# Mutating a minibinder against YqeJ

The target is the YqeJ protein from Trabulsiella, or possibly one domain of it. The binding site lies mostly on β-strands and offers exposed backbone groups, a hydrophobic patch and several arginines.

Target sequence: MGCLILLVLGGALSYHFTFQVDKIYKPERCSAPVRVYSGDVRANLMLDFMYSSKAHSGVVSVSGTYSENNKVVGTVRREVAYTWTENKNEVRLHSVSVNKMSNDETLPDSVMDDILPDFYVYPDKNITYSILPQAQKGFLFTVGQRPIFFCAH

The starting minibinder has 88 residues: MKFEVRDPDTNEVLAVVDIDAPEPLYNYEKLDDNRTRYLFRLPPDDGDIELTVAAIIDKDGNVVSAKVWVFPADSPDDAEPLKEFTIN

A model of the two together, with the target as the first chain:
């Protein structure tokens, strides 16, 4: 059991290095469906990342619905423009602007901030991820040793 | 659909995961027509621990495999897990 975990971690570290090189030279994109709960609120979101290793920048589109007591009462549609830097095996994203793309954006910032990190809600916020390739061609976004979400091509 | 996360050493139920019910931060990735990978983060409730579970579940609700990380409750995001184990 421990040998399998160590082999997976060793393989993930090797693929992490390769993935970071690819991020430097060509754009990467992935999508992560996320279901989040806060009290009586349920948010079904899609995080769509697109970023350029060459430009050290990207955009993440946050879109979906939120529900109260199992009834959809609003929508989320925003783009967060960001820059990023690489520090060893970690990628730090810095939000530059948050653009709400639709008149149908009705999720209050206070609710959004309760269910996602500040980076997705406000400009001038940071988040640091390690991005690990997975055997099924997706990527695992982690903070330290803690898995946060899978992001698939 | 629901499944139990059991400690392999003690057979204690550490959590019951409901794919269709409220969970703090829930993520998935469809692998193929029959399998989906889920990530559950089960925050502290009344215990000293917090679980992160990455599970592959088929269309019938069977757990194909799962990886579990056990963290101290209220730990920082970059904390080391107390233990890790796999369910096959």
């Amino acid at each position: 059991m421990g040998c399998l975990i160590l082999l997976v971690l060793g393989g993930a570290l090797s693929y992490h290095f390769t993935f970071q090189v690819d991020k430097i030279y060509k754009p990467e994109r992935c999508s992560a469906p996320v279901r989040v709960y806060s009290g009586d609120v349920r948010a079904n979101l899609m995080l769509d990342f697109m970023y350029s290793s060459k430009a050290h920048s990207g955009v993440v589109s946050v879109s979906g619905t939120y529900s109260e007591n199992n009834k959809v009462v609003g929508t989320v549609r925003r783009e967060v423009a960001y820059t990023w830097t690489e520090n060893k095996n970690e990628v730090r994203l810095h939000s530059v602007s948050v653009n709400k793309m639709s008149n149908d954006e009705t999720l209050p910032d206070s609710v959004m901030d309760d269910i996602l990190p500040d980076f997705y809600v406000y400009p001038d916020k940071n988040i640091t991820y390690s991005i690990l390739p997975q055997a099924q061609k997706g990527f695992l976004f982690t903070v330290g040793q803690r898995p946060i979400f899978f992001c698939a091509h | 659909m629901k499944f139990e996360v059991r400690d392999p050493d003690t057979n204690e139920v550490l959590a019951v995961v409901d794919i269709d019910a409220p969970e703090p931060l829930y993520n998935y990735e469809k692998l193929d027509d029959n399998r989906t990978r889920y990530l559950f983060r089960l925050p502290p409730d009344d215990g000293d621990i917090e679980l992160t579970v990455a599970a592959i579940i088929d269309k019938d609700g069977n757990v194909v495999s799962a990886k579990v990380w056990v963290f101290p409750a209220d730990s920082p995001d970059d904390a080391e897990p107390l233990k890790e184990f796999t369910i096959n």

In the starting model, the binder's third strand forms hydrogen bonds with the backbone of target P33, R35 and F150. Neighboring binder strands cover target P147, I148 and F150, while binder E50, F71 and S75 gather around target R146.

All structures and effects described here come from computation, not from experiment. Each round mutates the current lead, meaning the best design so far.

## Round 1: E29→L

With E29→L, in the binder's third strand, computed binding goes up. The glutamate lies against target F150 and A152; leucine keeps both contacts and also reaches target Q134 and K137. A nonpolar side chain probably suits this patch better than a carboxylate, which is costly to shield from water. Elsewhere, the backbones of binder P76 and D77 gain hydrogen bonds to target R146. This design becomes the current lead.

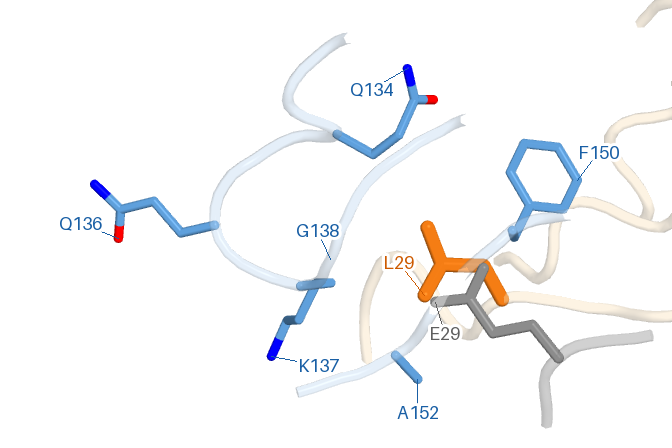
Binder E29→L near target Q134, K137, F150 and A152, with the old side chain gray, the new one orange and target residues blue. The close-ups each come from a single predicted structure, whose polar contacts are dashed; the discussion ignores those that don't recur across predictions.

## Round 2: P22→I

The loop mutation P22→I ranks lower than the current lead. Proline and isoleucine both only graze target R35 and Y37. Binder L39 gains contact with target F149, but binder Y26 loses its backbone hydrogen bond to target R35. Proline restricts backbone rotation, so it may hold this loop in a useful shape. The mutation is dropped.

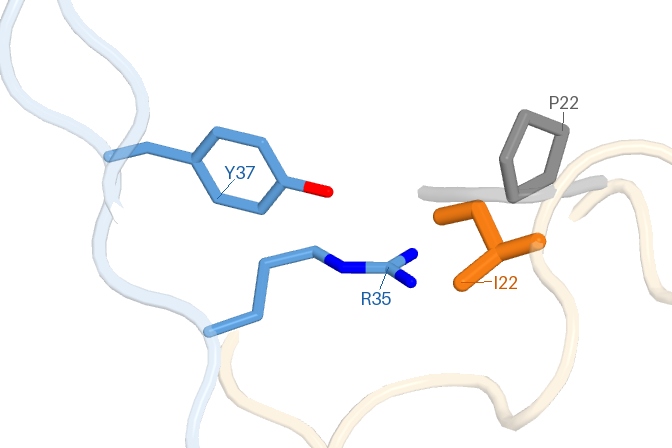
Binder P22→I beside target R35 and Y37.

## Round 3: P22→L and K30→P

Together, P22→L and K30→P are disfavored by the calculation. Leucine in the loop finds no lasting partner, and position 30, in the third strand, just brushes target K137 before and after. Binder Y26 adds a hydrogen bond to target R35 and binder L39 meets target F149, but binder E23 leaves target Y37. Loosening the loop or placing proline in a strand could each be responsible. Neither mutation is kept.

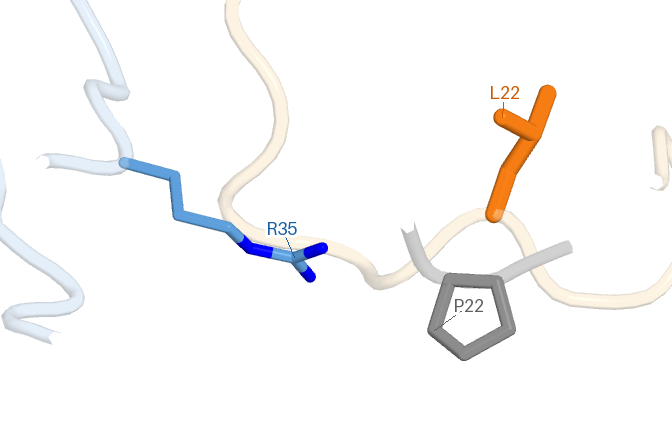
Binder P22→L near target R35.

## Round 4: L39→M and D77→F

The pair L39→M and D77→F is expected to hurt. In the fourth strand, methionine retains leucine's contacts with target P147 and F150 but loses I148. In the loop, phenylalanine keeps target V143 and reaches P117, while giving up target I148 and the backbone hydrogen bond to R146. Binder P76 also loses its bond to that arginine, and binder E23 loses target Y37. New hydrophobic contact apparently fails to repay these losses, though the two mutations cannot be judged separately. The current lead stands.

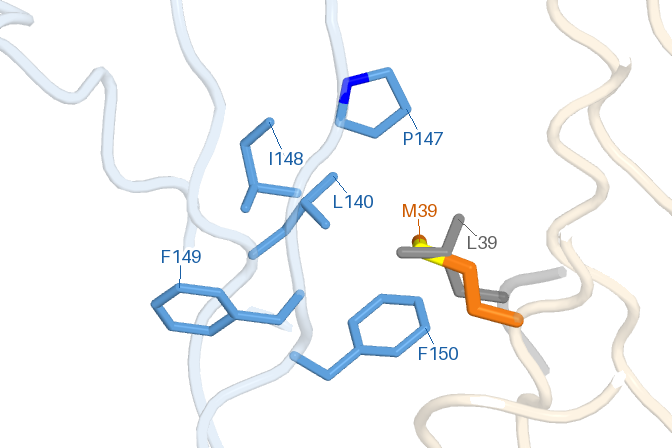
Binder L39→M among target L140, P147, I148, F149 and F150.

## Round 5: Y28→L

Computed binding goes down with Y28→L, in the third strand. Either side chain makes only marginal contact with target F150, and the one loss is elsewhere, between binder E23 and target Y37. The local contacts do not explain the result. Tyrosine stays.

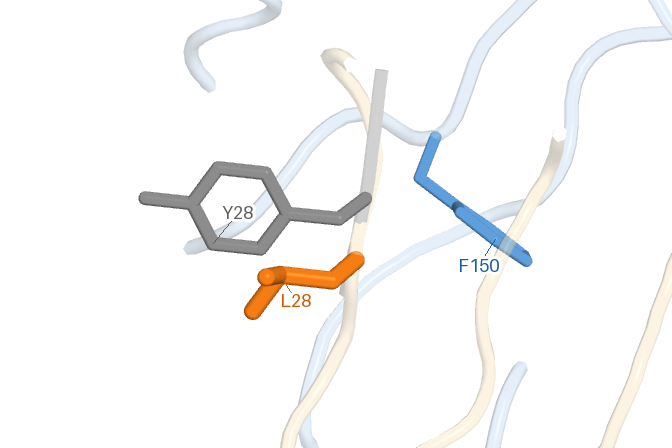
Binder Y28→L beside target F150.

## Round 6: Y28→W

At the same position, Y28→W ranks about level with the current lead. Tryptophan rests on target P33, whereas tyrosine only skims target F150, yet the contact brings no clear benefit. Taken with the leucine result, this suggests that an aromatic ring suits the position. The mutation is not carried forward.

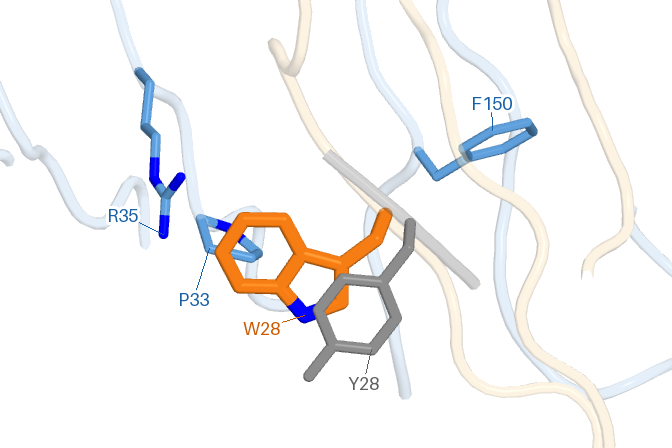
Binder Y28→W with target P33, R35 and F150.

## Round 7: N27→L

The third-strand mutation N27→L ranks far lower. Asparagine lies against target F149 and F150 and hydrogen-bonds to the backbone of target P33 and F150, linking two segments of the site. With leucine, the binder cannot be placed reliably, so no new contacts can be described. Leucine is similar in size but its side chain cannot form hydrogen bonds, which is the likely cause. Asparagine is retained.

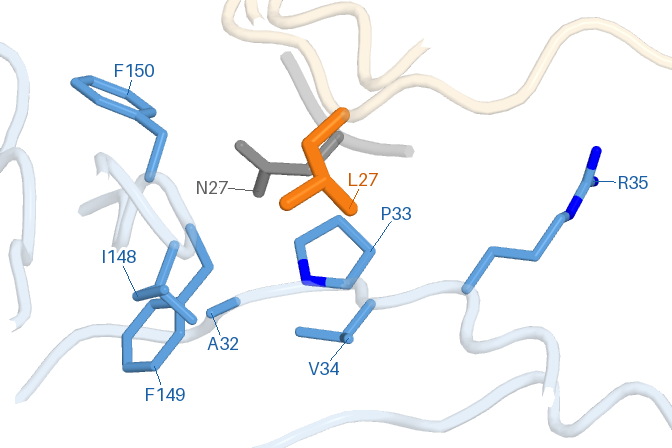
Binder N27→L near target P33, V34, F149 and F150.

## Round 8: Y26→I

One position earlier, Y26→I makes computed binding go up sharply. Tyrosine leans on target V34 and R35; isoleucine gives up that packing but preserves the backbone hydrogen bond with R35. Around it, the backbone of binder L25 bonds to target Y37, binder E23 meets target R42, and binder L39 reaches target F149.

Isoleucine is β-branched and favors strand geometry, so it may let this edge of the binder settle more closely. A side chain can thus lose contacts while the modelled interface improves. The mutation joins E29→L in the current lead.

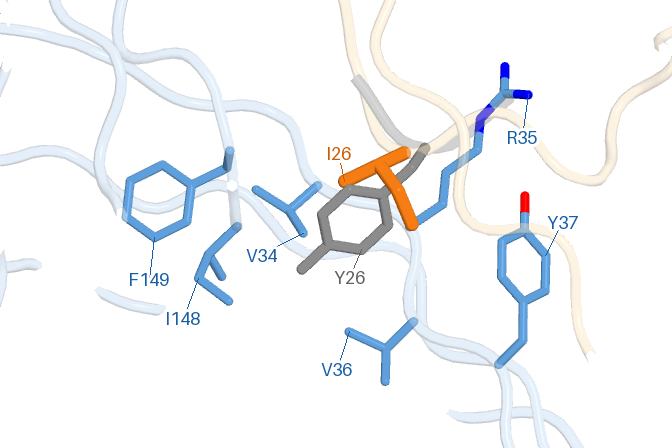
Binder Y26→I alongside target V34, R35, Y37 and F149.

## Round 9: T52→N and P81→L

The calculation favors the combination of T52→N and P81→L. In the fifth strand, threonine touches only target P147, whereas asparagine also contacts target R146 and hydrogen-bonds to it. In the loop, leucine keeps proline's contact with target Q145 and adds a backbone hydrogen bond, plausibly because replacing proline frees a backbone NH. Either mutation or both may account for the gain, and both enter the current lead.

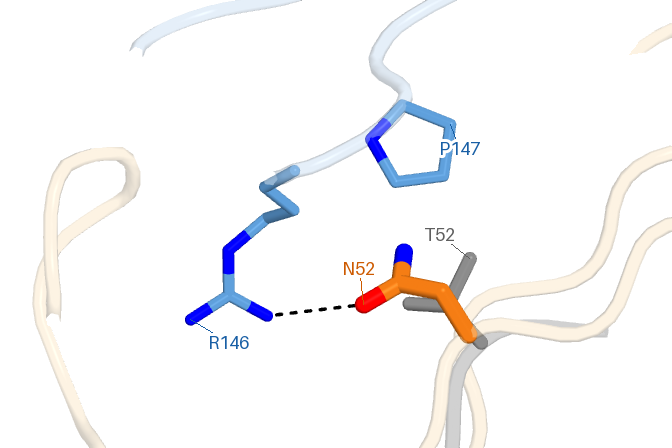
Binder T52→N beside target R146 and P147.

## Round 10: D74→G

Computed binding is essentially unchanged by D74→G. Neither residue at this loop position makes a persistent contact with the target, which probably explains why removing the charge matters so little. The current lead keeps aspartate.

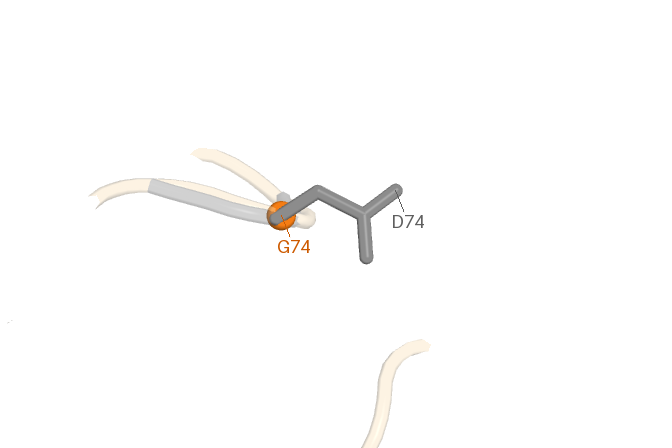
Binder D74→G, with no target residue close enough to be drawn.

## Round 11: N27→S

N27→S is expected neither to help nor to hurt appreciably. Serine preserves the hydrogen bonds to the backbone of target P33 and F150, and still packs against F149, though no longer F150. Nearby contacts shift both ways: binder I26 and Y28 gain target Y37 and P33, respectively, while binder L29 and L39 lose target G138 and F149. Set against the leucine result, this suggests that hydrogen bonding matters more here than size. The current lead is unchanged.

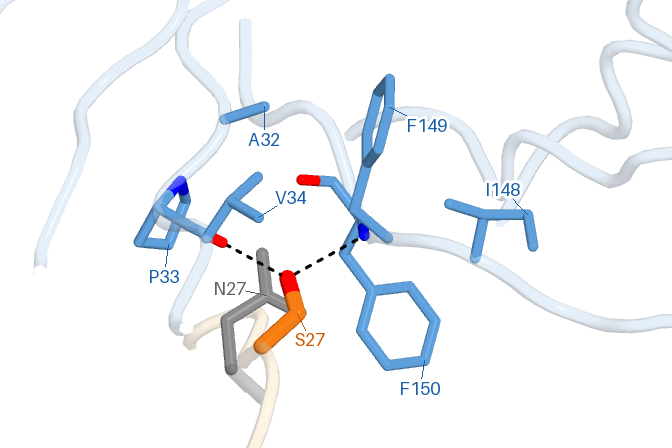
Binder N27→S near target P33, F149 and F150.

## Round 12: Y28→W

Tried again on the updated lead, Y28→W ranks about the same. This time tryptophan, like tyrosine, merely grazes target F150. The larger ring appears to be tolerated without adding anything, and it is not adopted.

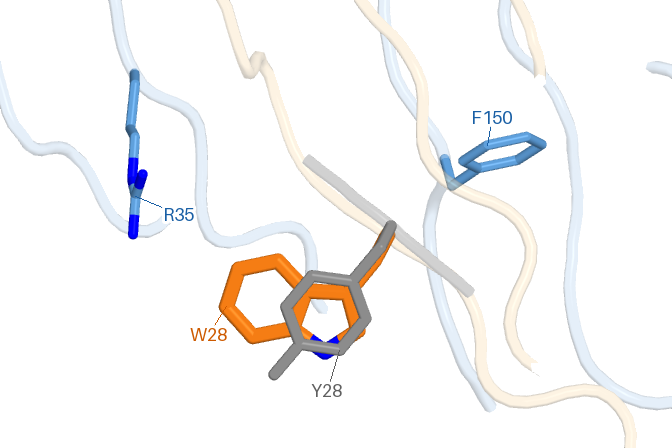
Binder Y28→W near target R35 and F150.

## Round 13: P24→F

The calculation shows no clear preference for or against P24→F. Both loop residues make only glancing contact with target Y37. Binder E23 loses its packing and salt bridge with target R42, and binder L39 loses target I148, so these contacts may be dispensable in this setting. Proline remains.

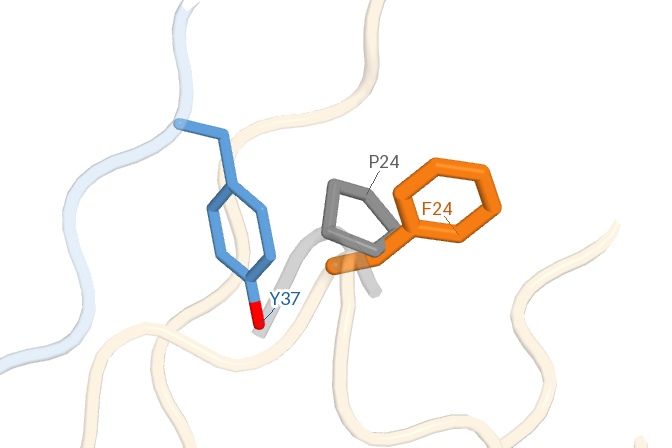
Binder P24→F beside target Y37.

## Round 14: N52→D

With N52→D, computed binding goes down steeply. Aspartate stays against target P147 and exchanges asparagine's hydrogen bond and packing with target R146 for a salt bridge. Binder R41 gains a hydrogen bond to the backbone of target P147. However, the backbones of binder P76 and D77 both lose their bonds to target R146, and binder E23 loses packing with target R42.

Binder E50 already pairs with target R146, so another carboxylate may draw that arginine away from the loop. A new salt bridge has to be weighed against the bonds it displaces. The mutation is discarded.

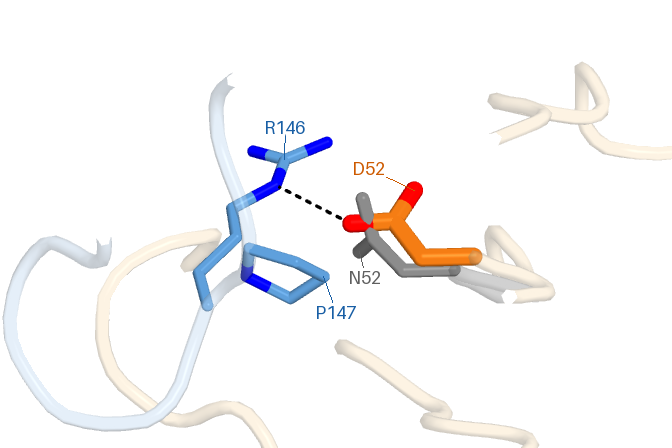
Binder N52→D next to target R146 and P147.

## Round 15: N27→S and Y28→W

Combining N27→S with Y28→W leaves computed binding about where it is. Serine again holds the backbone of target P33 and F150, while tryptophan lies on target P33 and R35 in place of tyrosine's light touch on F150. Binder I26, R41 and F71 gain contacts, but binder N52 lets go of target R146 and binder L39 of target F149. Gains and losses seem to cancel, and neither mutation is kept.

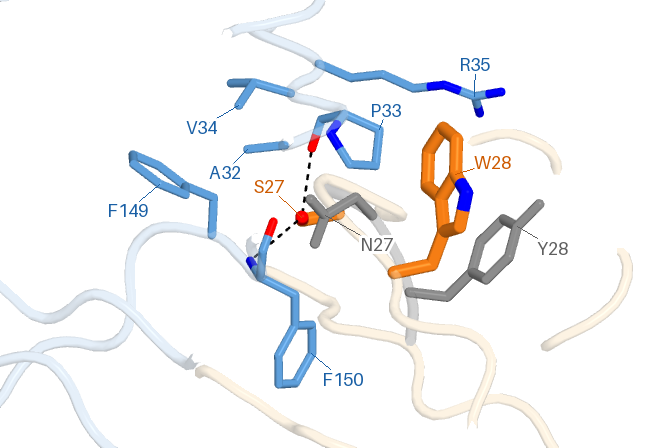
Binder N27→S and Y28→W with target P33, R35, F149 and F150.

## The final design

The best design is the lead from round 9, carrying Y26→I, E29→L, T52→N and P81→L. It ranks far higher than the start, and its interface is predicted with confidence.

Final sequence: MKFEVRDPDTNEVLAVVDIDAPEPLINYLKLDDNRTRYLFRLPPDDGDIELNVAAIIDKDGNVVSAKVWVFPADSPDDAELLKEFTIN

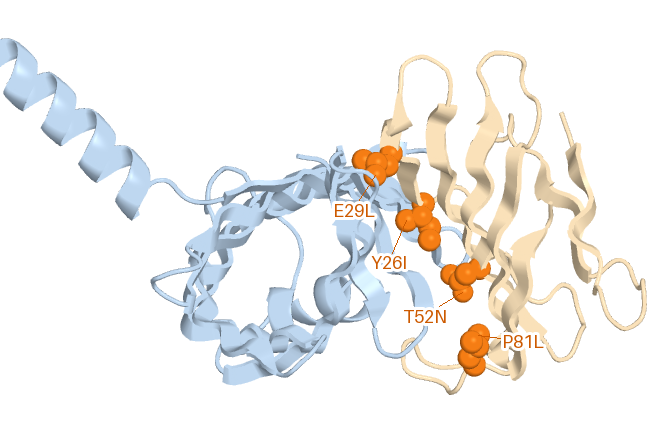
The final complex, with the target pale blue, the binder pale orange and the side chains from Y26→I, E29→L, T52→N and P81→L as orange spheres.

## What YqeJ wants from a binder

Along the binder's third strand, the predictions favor hydrogen bonding to the target backbone. Isoleucine is much preferred to tyrosine at position 26, which pairs with target R35. Position 27 calls for a small polar side chain, asparagine or serine, that bridges target P33 and F150. An aromatic residue suits position 28.

Over the hydrophobic patch, the favored design uses leucines: binder L29 on target F150 and A152, and binder L39 across target P147 to F150. Around target R146 it uses a mixed network, with a salt bridge from binder E50, hydrogen bonds from neutral N52 and S75, and backbone bonds from P76 and D77. Binder L81 engages target Q145, though its own contribution is not isolated.

The predictions most strongly disfavor leucine at binder position 27 and aspartate at 52. They also argue against leucine at 28, replacing P22 with a branched hydrophobic residue, and combining L39→M with D77→F. Larger rings at binder positions 24 and 28 bring no computed gain.